How does an antibody grip a small helical protein whose surface mixes charged and greasy side chains? Charges need partners or water, while hydrocarbon favors burial, and here the two lie side by side. The target is an acyl carrier protein from an unclassified Roseateles.

Target sequence: MSTTTTEISQTLKTCLSGLAQGGAEVDLVNEDTNLFDVGIDSMNMTELVLRIEERFGLMLMPEELSADLFTRYGRLVDFVQRKLTHE

Starting antibody Fv: VH: QVQLVQSGAEVKKPGSSVKVSCKASGGSVVSRIIGWVRQAPGQGLEWVGSVRQMYDTTNYARKFQGRVTITADKSSNIAYMELTSLRFEDTAVYYCARLGPYNLPQPDKIKDDDRIVWGQGTTVTVSS VL: QSALTQPPSASGSPGQSVTISCTGTYNDVRILNYISWYQQHAGKVPKLMIFEVSYRPSGVPDRFSGSKSGNTASLTVSGLQAEDEADYYCSSTPGSVLYRVFGGGTKLTVL

Modelled complex:
Amino acid sequence: MSTTTTEISQTLKTCLSGLAQGGAEVDLVNEDTNLFDVGIDSMNMTELVLRIEERFGLMLMPEELSADLFTRYGRLVDFVQRKLTHE
Amino acid sequence: QVQLVQSGAEVKKPGSSVKVSCKASGGSVVSRIIGWVRQAPGQGLEWVGSVRQMYDTTNYARKFQGRVTITADKSSNIAYMELTSLRFEDTAVYYCARLGPYNLPQPDKIKDDDRIVWGQGTTVTVSS
Amino acid sequence: QSALTQPPSASGSPGQSVTISCTGTYNDVRILNYISWYQQHAGKVPKLMIFEVSYRPSGVPDRFSGSKSGNTASLTVSGLQAEDEADYYCSSTPGSVLYRVFGGGTKLTVL
């Protein structure tokens, strides 16, 4: 797995594609973006998580996935980086 | 390393039900998506549905909606597919599969235990 | 109908190359980025040969290659050998990772 922050962020933006309404707003996502403001909700959150598992080869426990991970995009990037470096 | 062993062949009458089991070893039925694929004699592969048990989420192909239930039991490490109201055209080999990830940032680094694993198949024959 | 269309058959002589196509019939172009190819010998379980268009799992010979152009993904088998005679399926995820779609399959015959 690549561990660079840039590569992680680009892959996460791919995971977001088609889930946010409009889709085009994914290119404007930055470290301070609240994902709930760009169209992520309880209905598509599960799909986002499953895409992250698939794209990064991770196993994510529901207990690890608090809402605050999605209120600041940089926090989600850091979370994925930690999962990748710990195995 | 991960292996999936399915229950034995079944002969069923139209209108009855079948429940096929898929036991995992070397890995968990709840740690990945477990999918079910069938193949009628002389035909191609057809998706039936899947479960991601840890997120309590299932997907059933439209053709099977209302007739199929797919589950995975963490404690026994067994996944199940139950198909009800059987018809002659449900005669097929039914495979379970533990799906591996796609679209990795470094796809050439996929480990063996992250690849798709297939069960050996279970033949279900529907005849009167 | 399947969202992925394959020719029903293909053939070649030993040592030749053969290409099997997989054409999308849907509106979601993302499906072409997730194309996988499976090989299935008669009576056996399918085997993953190519994933994410062009990547080979370890243990798959490099004479198997994948590509895409426009609305078509392709599997190319070069240096054709007798054991390559099998059915080949393309597959993808047309929106949700919980769902897979398969092409109708291509029977490859080695002459």

HC and LC mark the antibody's heavy and light chains, and numbering runs sequentially along each chain. All structures and outcomes are computed predictions, untested by experiment. Each step is compared with the baseline, the best design so far.

## Step 1: Three loops

What does HC Met54→Phe/HC Asn103→Asp/LC Gly95→Tyr do? It is expected to hurt greatly, and the binding geometry becomes uncertain. In the baseline, HC Met54 rests on target Met61 and Pro62, while HC Asn103 and LC Gly95 hydrogen-bond through their backbones to target Arg55 and Arg51. The new rings may crowd the interface, but no single mutation can be blamed.

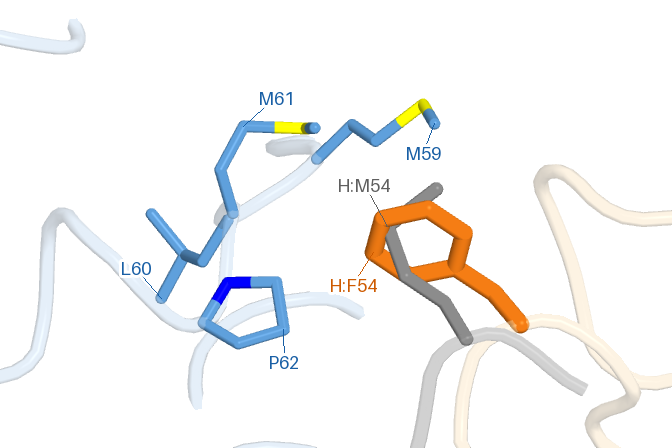
HC Met54→Phe near target Met59 to Pro62, with the old side chain gray, the new one orange and target residues blue. In every panel, a dashed line is a polar contact in that particular model; the text follows the consensus of the predictions, so the two can differ.

## Step 2: A serine in CDR-L3

How does LC Ser96→His fare? It is expected to hurt. The serine hydrogen-bonds to target Glu47, and the variant cannot be placed reliably. A small hydroxyl probably fits where an imidazole ring is awkward.

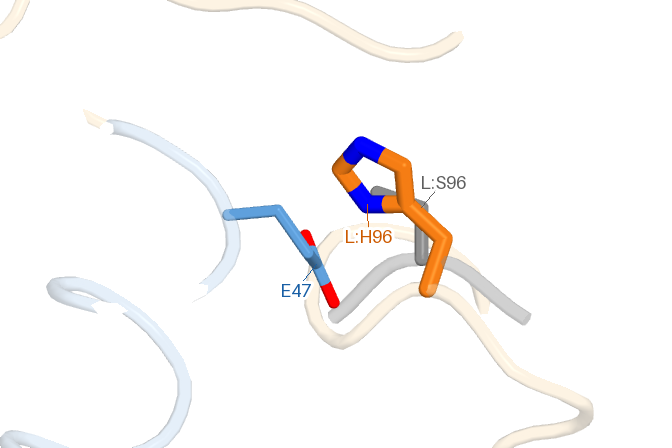
LC Ser96→His beside target Glu47.

## Step 3: An arginine in CDR-H2

What follows from HC Arg52→His? The mutation is expected to hurt badly. Arginine lies along target Leu50 and forms a salt bridge with Glu53. The variant's placement is unresolved, but histidine, shorter and mostly uncharged, seems poorly equipped to reach and pair with that acid.

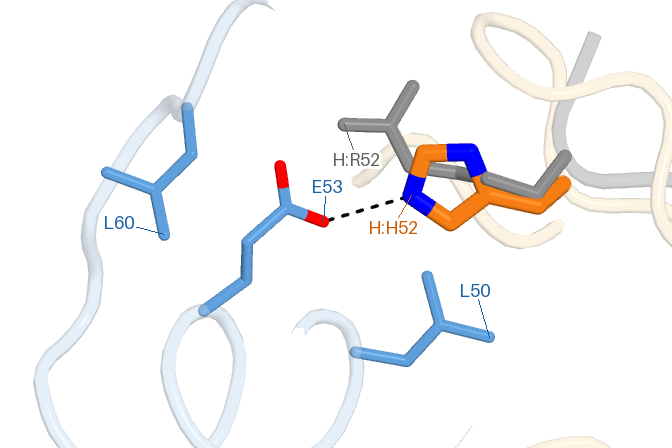
HC Arg52→His with target Leu50, Glu53 and Leu60.

## Step 4: A tyrosine in CDR-H2

And HC Tyr55→Leu? This is expected to hurt severely, leaving no trustworthy binding geometry. Tyrosine nestles against target Val49, Pro62 and Leu65 and hydrogen-bonds to the Leu60 backbone. Leucine keeps the greasiness but has neither the flat ring nor the hydroxyl.

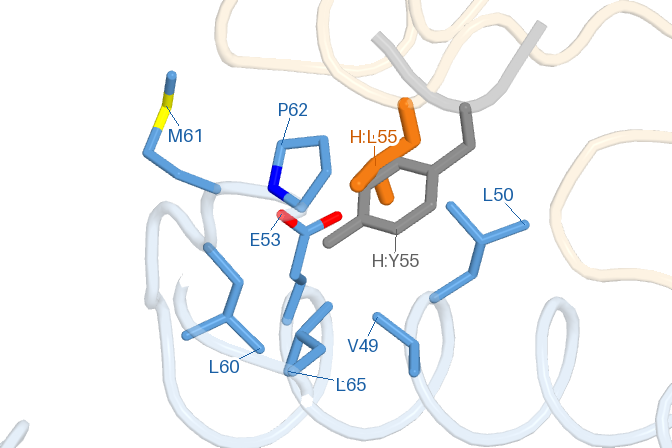
HC Tyr55→Leu among target Val49, Leu60, Pro62 and Leu65.

## Step 5: Across both chains

What about HC Ser31→Val/HC Tyr102→Gln/LC Leu98→Tyr? The set is expected to hurt a great deal. The original residues touch target Met59, Glu54 and Leu50, respectively. With all three changed and the new arrangement unclear, the cause stays open.

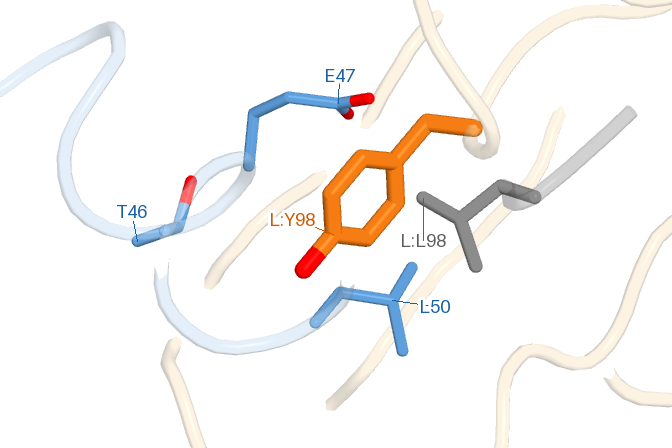
LC Leu98→Tyr near target Thr46, Glu47 and Leu50.

## Step 6: CDR-H2 and CDR-H3

Where does HC Met54→Leu/Pro101→Leu/Gln106→Lys lead? It is expected to help, and all three mutations enter the baseline. HC Leu54 preserves the nonpolar contact with target Met61 and Pro62. HC Leu101 still meets target Gly57, though no longer Glu54. HC Lys106 gives up glutamine's hydrogen bond to the target Ser2 backbone and only grazes the N-terminus and Glu7. Its charge may suit that acid, but the contacts do not explain the gain or single out a mutation.

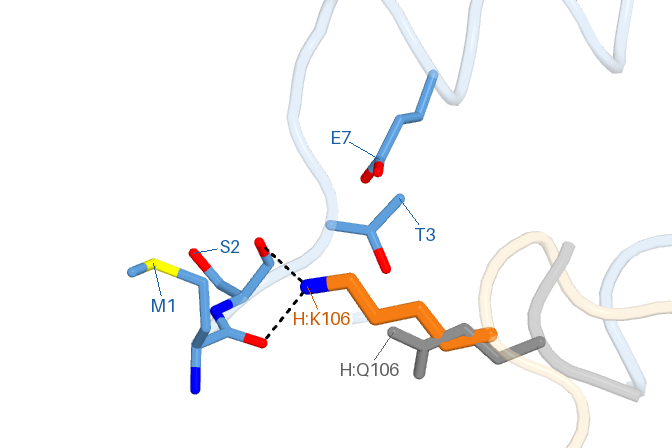
HC Gln106→Lys near target Met1, Ser2, Thr3 and Glu7.

## Step 7: Position 55 again

What happens with HC Tyr55→Ile? It is expected to hurt heavily. The baseline tyrosine contacts target Thr46, Val49, Pro62 and Leu65 and bonds to the Leu60 backbone, whereas the variant has no dependable placement. Like leucine, isoleucine suggests that hydrophobicity alone is insufficient here.

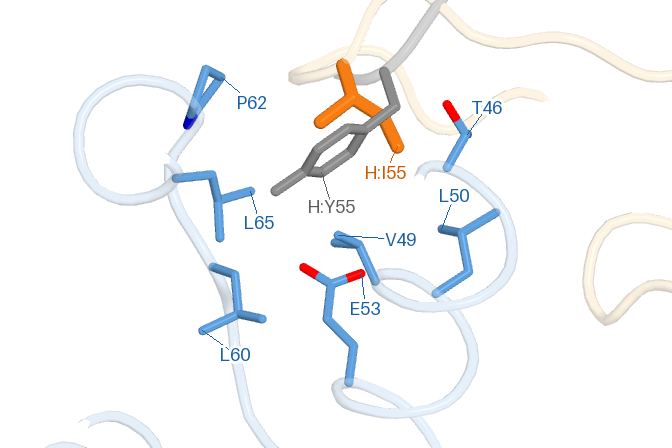
HC Tyr55→Ile among target Thr46, Val49, Leu60, Pro62 and Leu65.

## Step 8: CDR-H3 and the light chain

How does the interface take HC Pro105→Trp/LC Tyr34→Gln/LC Val97→Arg? The combination is expected to hurt sharply. HC Trp105 keeps target Phe56 and reaches Leu84, and LC Gln34 gains a hydrogen bond to target Glu54. However, LC Arg97 loses valine's contacts with target Arg51 and Glu54 and brings positive charge near Arg55. The salt bridge from LC Arg100 to target Glu54 also disappears. These costs plausibly outweigh the new contacts.

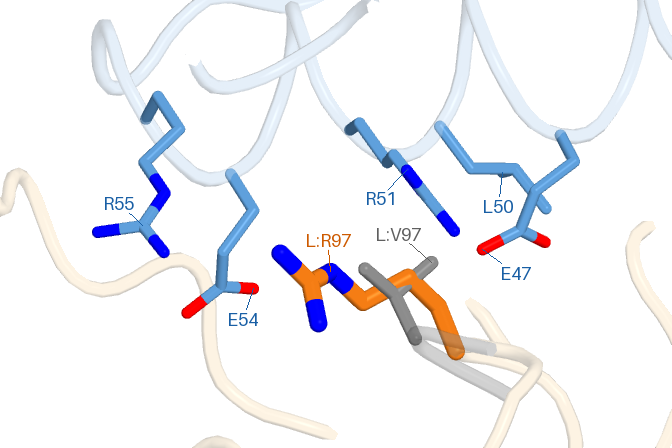
LC Val97→Arg with target Glu47, Leu50, Arg51, Glu54 and Arg55.

## Step 9: A proline in CDR-H3

What does HC Pro105→Leu do alone? It is expected to make little difference, so proline stays. Both residues touch target Phe56, and leucine trades Thr3 for Glu7. Either modest nonpolar side chain appears adequate.

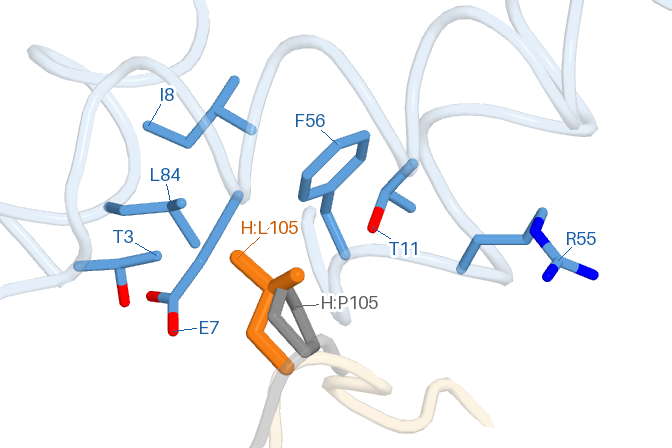
HC Pro105→Leu near target Thr3, Glu7 and Phe56.

## Step 10: A tyrosine in CDR-H3

What is the effect of HC Tyr102→Arg? It is expected to hurt. Tyrosine only brushes target Glu54, whereas arginine lies against it and forms a salt bridge, so the contacts do not account for the loss. Perhaps pairing with this acid repays too little of the cost of shedding water.

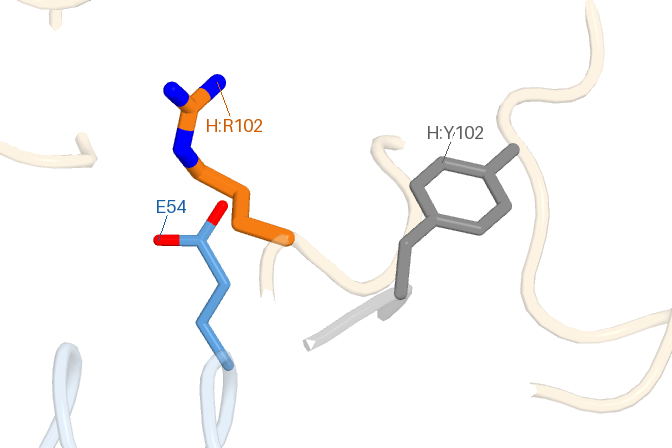
HC Tyr102→Arg beside target Glu54.

## Step 11: Position 52 again

How about HC Arg52→Lys? This is expected to help, and lysine joins the baseline. It retains the target Leu50 contact and the Glu53 salt bridge. Nearby, HC Tyr55 leaves target Leu65 but gains a hydrogen bond to Glu53, and LC Arg30 no longer sits close to the like-charged target Arg51. The slimmer cation may let tyrosine share the acid.

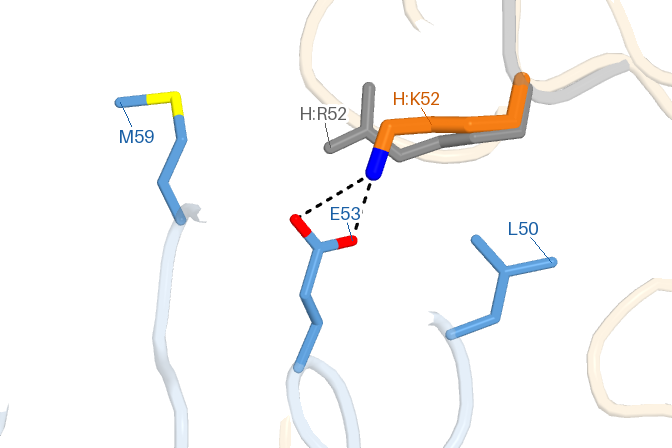
HC Arg52→Lys with target Leu50, Glu53 and Met59.

## Step 12: Leucine and isoleucine

What comes of HC Leu101→Ile? It is expected to hurt greatly. Both isomers touch target Glu54 and Gly57 in this comparison, so the contacts offer no explanation. Branching next to the backbone may strain the loop.

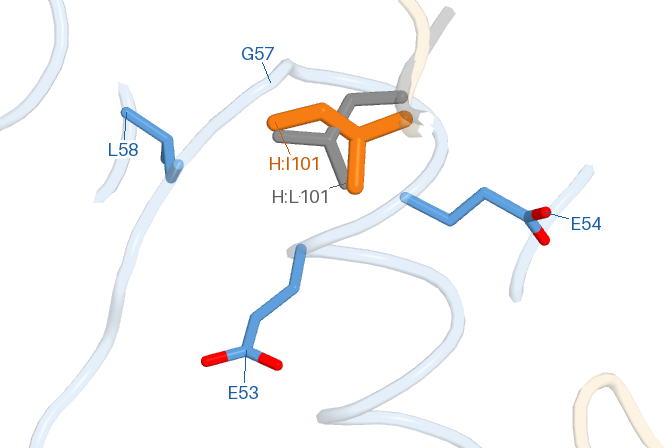
HC Leu101→Ile near target Glu53, Glu54, Gly57 and Leu58.

## Step 13: A valine in CDR-L3

How does LC Val97→Tyr turn out? It is expected to hurt badly, with no reliable placement on the target. Valine sits against target Leu50, Arg51 and Glu54, its backbone bonded to Glu47. Considering the earlier arginine too, though that came with other mutations, space here seems limited.

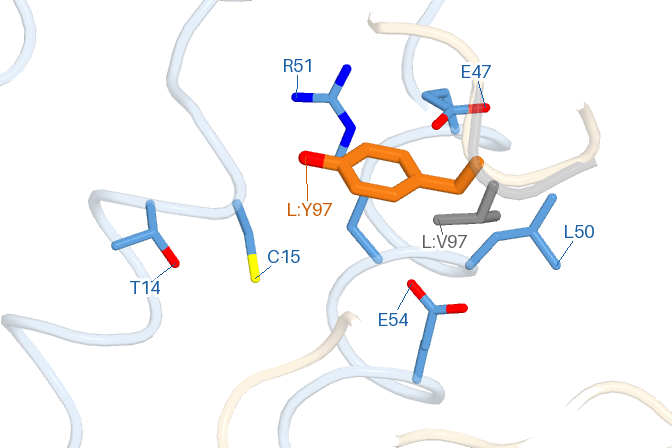
LC Val97→Tyr laid onto the baseline pose, near target Glu47, Leu50, Arg51 and Glu54.

## Step 14: A threonine in CDR-H2

What does HC Thr57→Val bring? It is expected to help and is carried forward. Replacing the hydroxyl with a methyl actually lightens the contact with target Thr46. Farther away, HC Pro105 moves from target Glu7 to Thr11 and Phe56. The benefit may be indirect, since the local contact does not explain it.

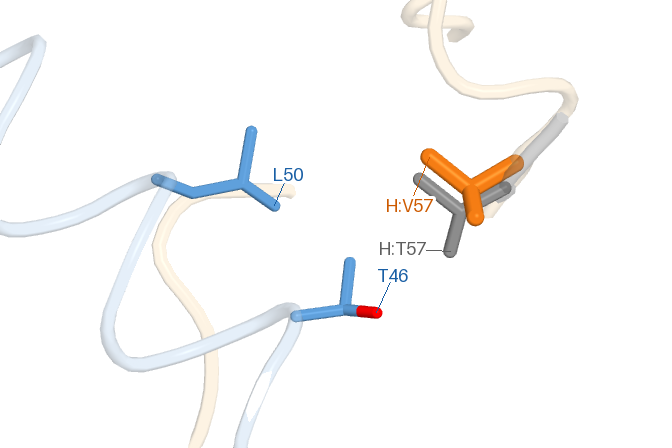
HC Thr57→Val near target Thr46 and Leu50.

## Step 15: Two heavy-chain loops

What results from HC Asp56→Gly/Val57→Thr/Tyr102→Phe? Together they are expected to hurt severely, and the binding geometry becomes doubtful. HC Asp56 has no lasting target contact, while HC Tyr102 now bonds backbone to backbone with target Glu54 and Gly57. Phenylalanine could in principle keep those bonds. Restoring threonine undoes the previous gain and glycine may loosen CDR-H2, but the effects cannot be separated.

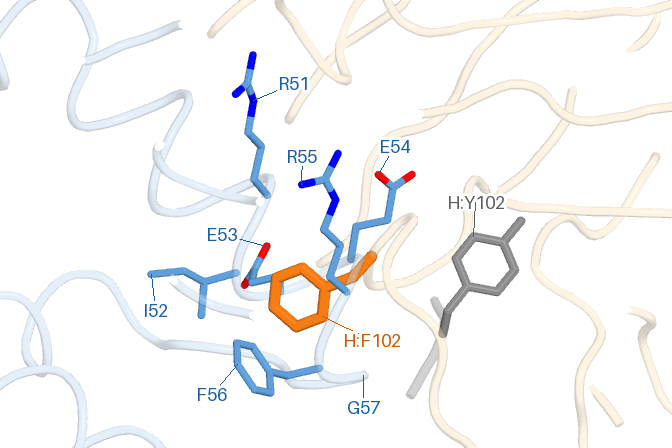
HC Tyr102→Phe laid onto the baseline pose, beside target Arg51 to Gly57.

## Step 16: Positions 54, 104 and 106

And HC Leu54→Ile/Leu104→Tyr/Lys106→Thr? This set is expected to hurt. HC Ile54 keeps target Pro62 but loses Met61. HC Tyr104 retains the backbone bond to target Arg55 while its packing shifts to Thr11, and HC Pro105 loses target Thr11 and Phe56. HC Thr106 forfeits the Thr3 contact and Glu7 salt bridge that lysine makes with the target in this baseline. Any of these losses could contribute.

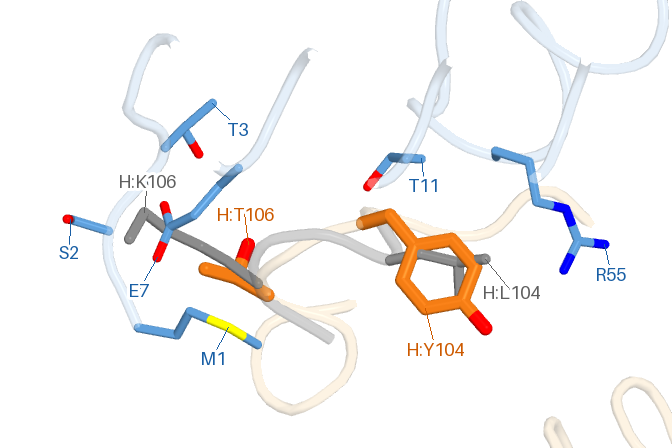
HC Leu104→Tyr/Lys106→Thr near target Thr3, Glu7, Thr11 and Arg55.

## Step 17: Positions 52, 101 and 111

What does HC Lys52→Tyr/Leu101→Met/Lys111→Asp do? It is expected to hurt heavily. HC Tyr52 touches target Leu50 and replaces the Glu53 salt bridge with a hydrogen bond, while HC Tyr55 loses its hold on that acid. HC Met101 adds target Glu54 to the Gly57 contact, and HC position 111 makes no stable contact either way. Losing the charge pair is a plausible cause, consistent with histidine earlier, but is not isolated.

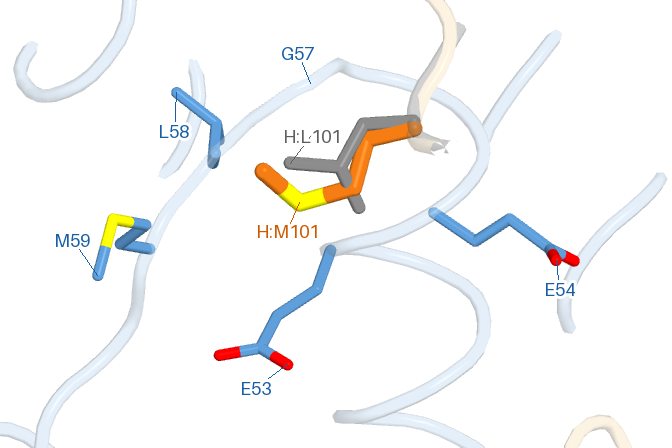
HC Leu101→Met near target Glu53 to Met59.

## What this target asks for

The best design comes from step 14 and carries HC Arg52→Lys/Met54→Leu/Thr57→Val/Pro101→Leu/Gln106→Lys. Its predicted binding is far better than the start's, and its interface is modelled with confidence.

Final Fv: VH: QVQLVQSGAEVKKPGSSVKVSCKASGGSVVSRIIGWVRQAPGQGLEWVGSVKQLYDVTNYARKFQGRVTITADKSSNIAYMELTSLRFEDTAVYYCARLGLYNLPKPDKIKDDDRIVWGQGTTVTVSS VL: QSALTQPPSASGSPGQSVTISCTGTYNDVRILNYISWYQQHAGKVPKLMIFEVSYRPSGVPDRFSGSKSGNTASLTVSGLQAEDEADYYCSSTPGSVLYRVFGGGTKLTVL

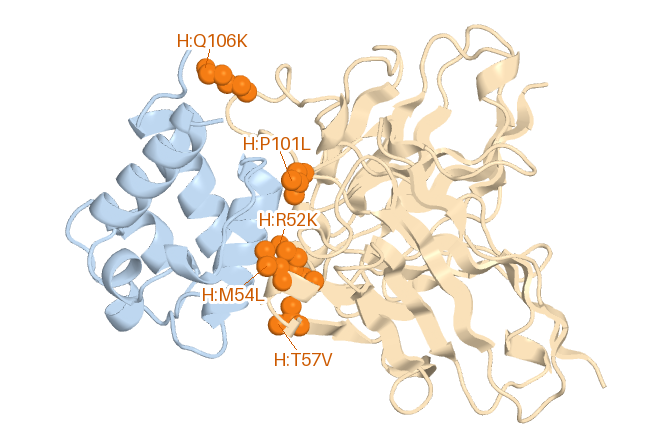
The final complex, with the target pale blue, the binder pale orange and side chains that differ from the start as orange spheres.

In CDR-H2, the predictions favor lysine at HC 52 to pair with target Glu53, and tyrosine at HC 55 to cover Val49, Leu50 and Pro62 while bonding to Glu53 and the Leu60 backbone. Valine is preferred to threonine at HC 57, and leucine at HC 54, introduced with other mutations, covers target Met61 and Pro62.

In CDR-H3, they favor leucine at HC 101 against target Gly57, with HC Tyr102 and Leu104 bonding to the backbone at the helix end. Proline or leucine serves at HC 105 beside target Phe56, and HC Lys106 pairs with target Glu7.

On the light chain, compact LC Ser96 and Val97 suit the helix around target Glu47 and Leu50, while LC Arg100 and Glu52 pair with target Glu54 and Arg55. The predictions discourage bulk at LC 96 and 97, leucine or isoleucine at HC 55, loss of charge at HC 52, and isoleucine at HC 101. As HC Arg102 shows, an added salt bridge does not guarantee better predicted binding.